Designing a minibinder against a TOG domain-containing protein

A tyrosine stands beside a stretch of valines and leucines on the target, a TOG domain-containing protein from Strongyloidea, with arginine and lysine side chains bordering this largely helical site. The binder is a 67-residue miniprotein. All structures and binding effects described here come from a structure prediction model, with no laboratory measurement behind them.

Target sequence: MVSEGSLTTWEENFKTIILNIFNVLAVNDVTLKRNALKLLTKICVAQAVSFYDLAEMTLFKVLDSISEEENPQLMNVADECLKTLATHFPLHVVIRATKPIIAQESDNRVGPALKMLTRLIESLDADELTARLPEIAPGVVNCYMNPQSSVRKSTVFCLVAMVNKLGREPVNPYLAPLSNSKVRCV

Starting binder: DEAEEKLEKLDRMLEVAQWLYDFMKERRKNGGGDDEDEEADEEFLEAAEEAIAELREEKEEAEEEED

Initially, binder helix 1 lies against target V160, V163 and L175, while helix 2 covers target Y144, R152, V156 and F157. Each step mutates the template, the best design so far. Every residue numbered above 100 belongs to the target.

Problem: What does E50D do in helix 2?

Solution: It is predicted to be harmless. Glutamate only grazes target K153, and the shorter aspartate keeps both the charge and that marginal contact. The template stays.

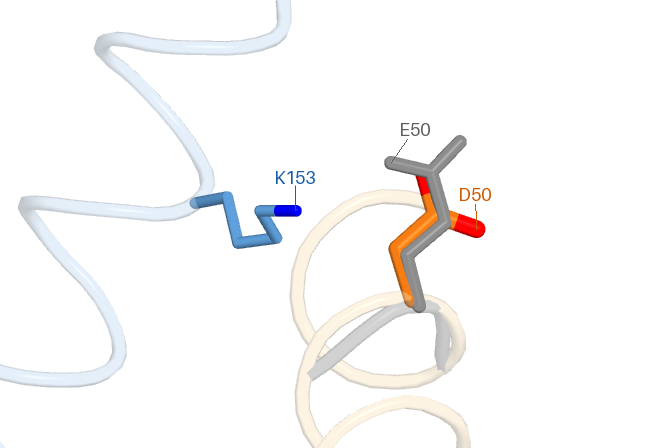
E50D near target K153, with the old side chain gray, the new one orange and target residues blue. Only one of the repeated predictions is pictured each time, with dashes for its possible hydrogen bonds; the text counts only contacts that most of the models share.

Problem: How does F23Y in helix 1 fare?

Solution: Predicted affinity is about the same, so the mutation is not kept. Either ring rests on target L175, which suggests that the added hydroxyl matters little.

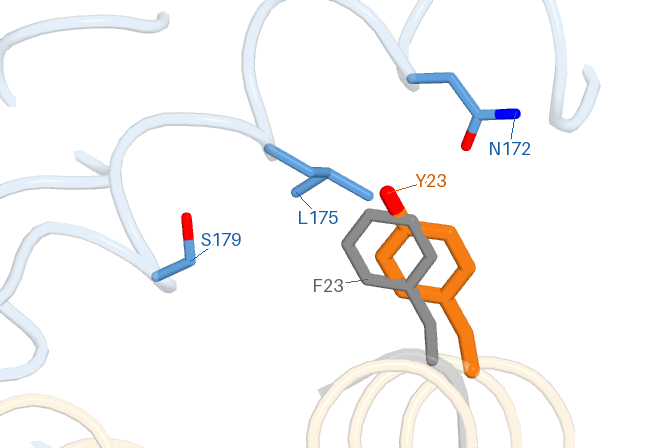
F23Y with target N172, L175 and S179.

Problem: What follows from R12Q+F44L, one mutation in each helix?

Solution: By the model, this variant is far less likely to bind, and it is discarded. In the template, binder R12 brushes target N164, while F44 lies against target Y144, T155 and V156. The variant cannot be placed reliably. Losing the aromatic ring is the likelier cause, but the mutations are not separated.

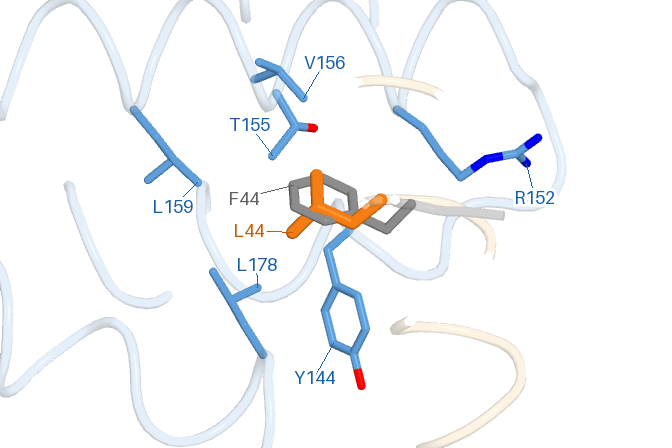
F44L laid onto the template's pose, with target Y144, T155 and V156.

Problem: Does R28K in helix 1 change anything?

Solution: Predicted affinity holds level, and the template stays. Neither basic side chain steadily engages the target. Neighboring binder R27 loses its hydrogen bond to target S179 at no evident cost.

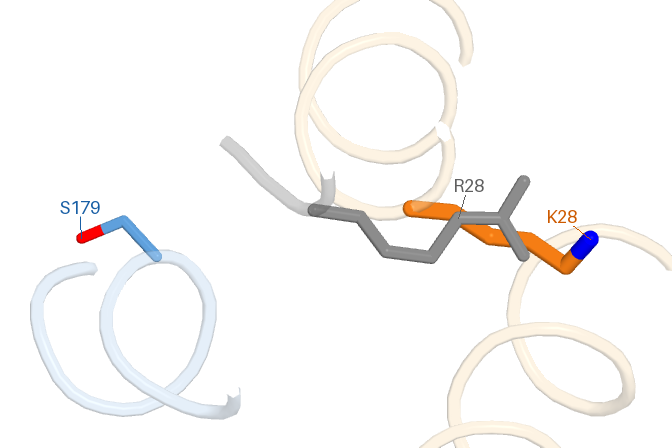
R28K near target S179.

Problem: What is the effect of M24Y in helix 1?

Solution: It is expected to help, and it joins the template. Methionine rests on target L178, whereas tyrosine hydrogen bonds to the backbone of target L175. The pose shifts, bringing binder L20 against target V160, A40 against Y144 and E54 against F157. The gain may come from the new polar anchor, the reseating or both.

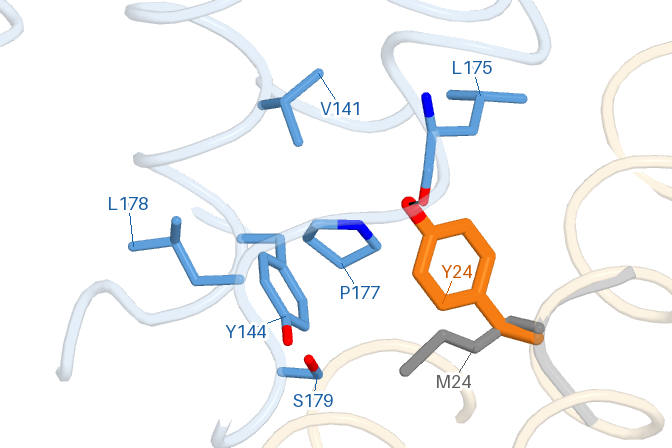
M24Y with target Y144, L175 and L178.

Problem: How does the charge reversal K29E in helix 1 turn out?

Solution: The model finds binding about as likely as before. Neither residue holds a lasting contact with the target, which probably explains the indifference to charge. The template keeps K29.

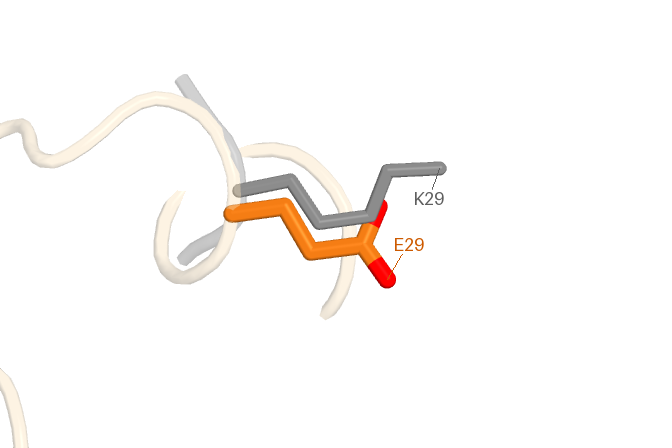
K29E, with no target residue close enough to draw.

Problem: What happens with L20A+F44D?

Solution: Predicted affinity decreases sharply, and the pair is dropped. Binder L20 in helix 1 ordinarily touches target L159, V160 and L175, and F44 covers target Y144, T155 and V156. The variant has no dependable pose. Shrinking one nonpolar side chain and charging another plausibly dismantles the hydrophobic core of the interface, though the share of each is unknown.

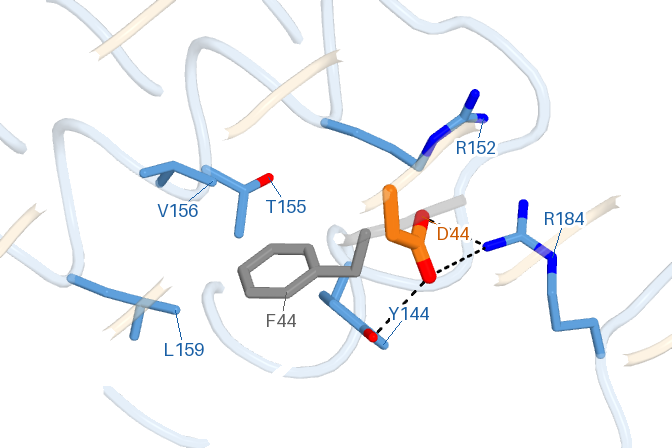
F44D with target Y144, T155, V156 and L159.

Problem: What does A47L do in helix 2?

Solution: It is predicted to be very harmful and is not kept. Alanine sits against target R152, and with leucine the model cannot settle on a binding arrangement. The helices probably approach too closely here for a bulky side chain.

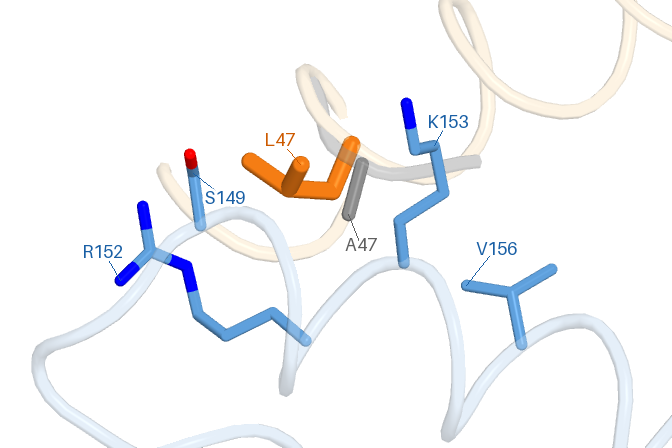
A47L with target S149, R152, K153 and V156.

Problem: How does D34E+F44L compare with the template?

Solution: The pair is expected to hurt greatly, so the template stands. Binder position 34, in a loop, makes no stable target contact with either acid. Leucine at 44 retains target Y144 but loses T155 and V156. This again points toward a need for the broad phenylalanine ring, although F44L is not tested alone.

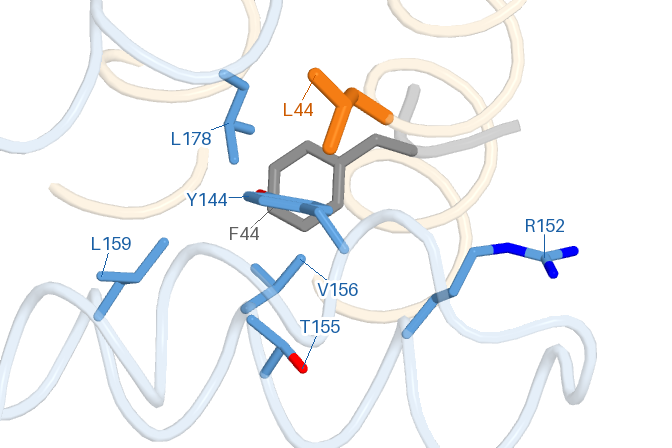
F44L with target Y144, T155, V156 and L178.

Problem: What comes of R12T in helix 1?

Solution: Predicted affinity decreases, and R12 stays. Arginine and threonine both merely skim target N164, so the contacts do not explain the result. Threonine's lower helix propensity may contribute.

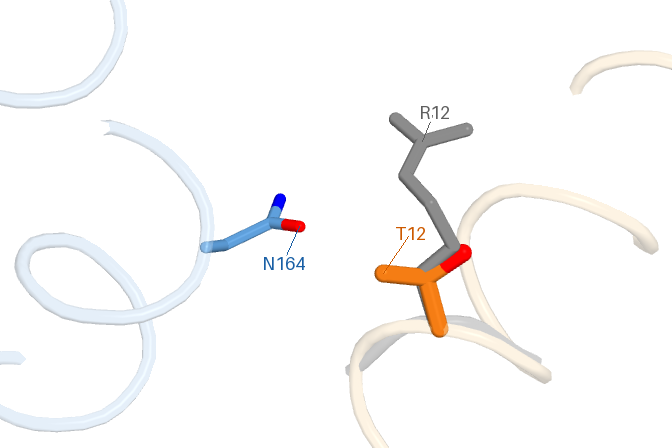
R12T near target N164.

Problem: How does M13Y in helix 1 fare?

Solution: Predicted affinity increases, and Y13 is carried forward. Methionine touches target V160. Tyrosine keeps that contact, extends over target A161 and N164, and hydrogen bonds to target E122. A ring tipped with a hydroxyl appears to suit a nonpolar patch with an acid at its edge.

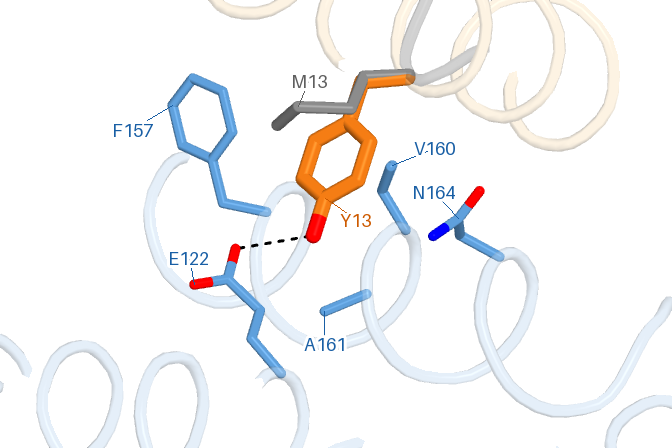
M13Y with target E122, V160, A161 and N164.

Problem: What is the outcome of A47V+E54K in helix 2?

Solution: Binding becomes much less likely, by the model, and neither mutation is kept. Valine touches target R152 and K153 as alanine does, but binder A48 comes away from target V156. Lysine at 54 gives up glutamate's salt bridge to target K153 and its contact with F157. Crowding at 47 and repulsion at 54 are both plausible, and this step cannot distinguish them.

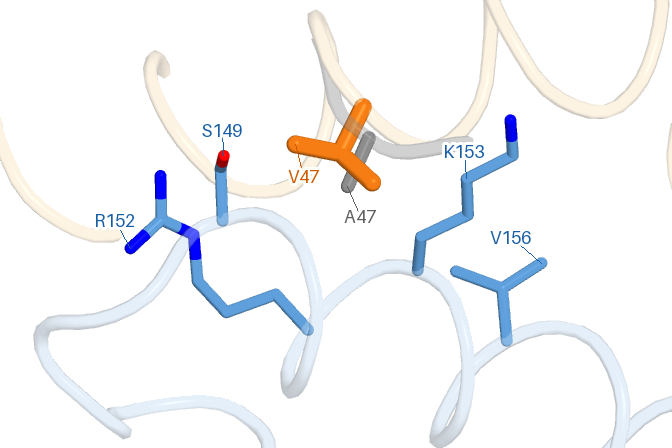
A47V with target R152, K153 and V156.

Problem: What does D41Y+E43L do in helix 2?

Solution: The pair is predicted to be helpful and enters the template. Binder D41 hydrogen bonds to target Y144, whereas Y41 lies on target L178 and bonds to its backbone. L43 loses glutamate's salt bridge and backbone hydrogen bond to target R152, yet still leans on that residue and adds target M145. Greater nonpolar coverage may outweigh the lost polar contacts, but neither mutation can be credited alone.

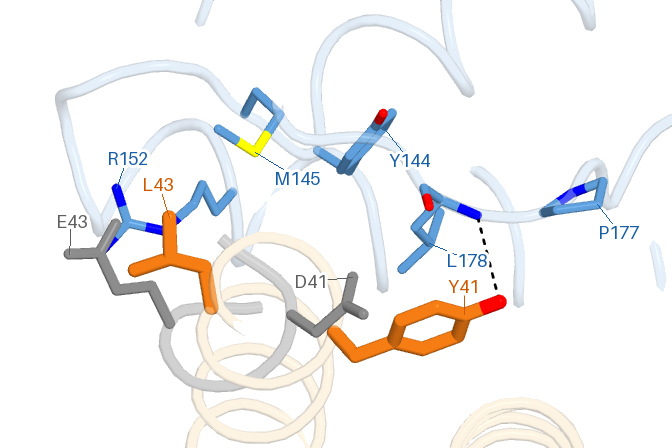
D41Y+E43L with target Y144, M145, R152 and L178.

Problem: What follows from E36N in helix 2?

Solution: The expected effect is neutral, leaving the template unchanged. Glutamate hardly reaches target N180, while asparagine meets target V183 and binder D37 gains a salt bridge to target R184. Extra contacts at this edge seem to count for little.

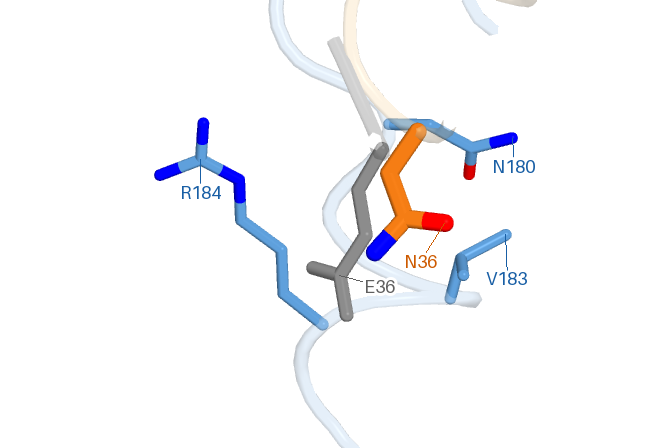
E36N with target N180, V183 and R184.

Problem: How does A17I in helix 1 turn out?

Solution: It is expected to hurt and is set aside. Alanine just brushes target V160, and isoleucine presses on both V156 and V160. However, binder A48 loses target V156, and D37 loses its hydrogen bond to target S179. The added bulk may displace helix 2.

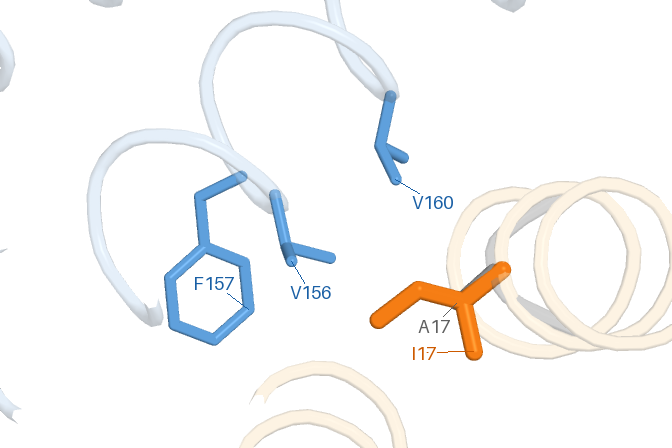
A17I with target V156, F157 and V160.

The best design overall carries M13Y+M24Y+D41Y+E43L. By the model, it is far more likely to bind than the starting binder, and its interface is predicted with confidence.

Final binder: DEAEEKLEKLDRYLEVAQWLYDFYKERRKNGGGDDEDEEAYELFLEAAEEAIAELREEKEEAEEEED

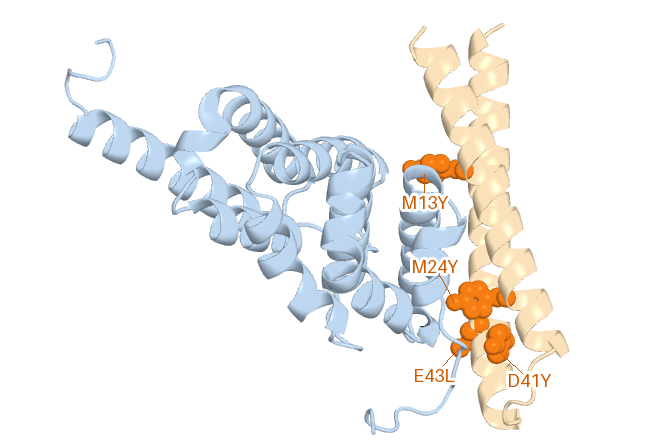
The final complex, with the target pale blue, the binder pale orange and side chains that differ from the start as orange spheres.

The predictions favor a hydrophobic center, with binder F44 against target Y144, V156, L159 and L178, and binder V16, W19, L20 and F23 along the surface formed by target L159, V160, V163 and L175. Around it, they favor tyrosines that combine packing with a hydrogen bond: Y13 to target E122, Y24 to the target loop backbone (at A176 in the final model) and, introduced together with L43, Y41 to the backbone of target L178.

They also favor keeping alanine at binder positions 17 and 47, arginine at 12 and probably an acid at 54 facing target K153. The changes to avoid are extra bulk at those alanines and, judging from paired mutations, a smaller or charged residue at 44, a trimmed side chain at 20 or a positive charge at 54.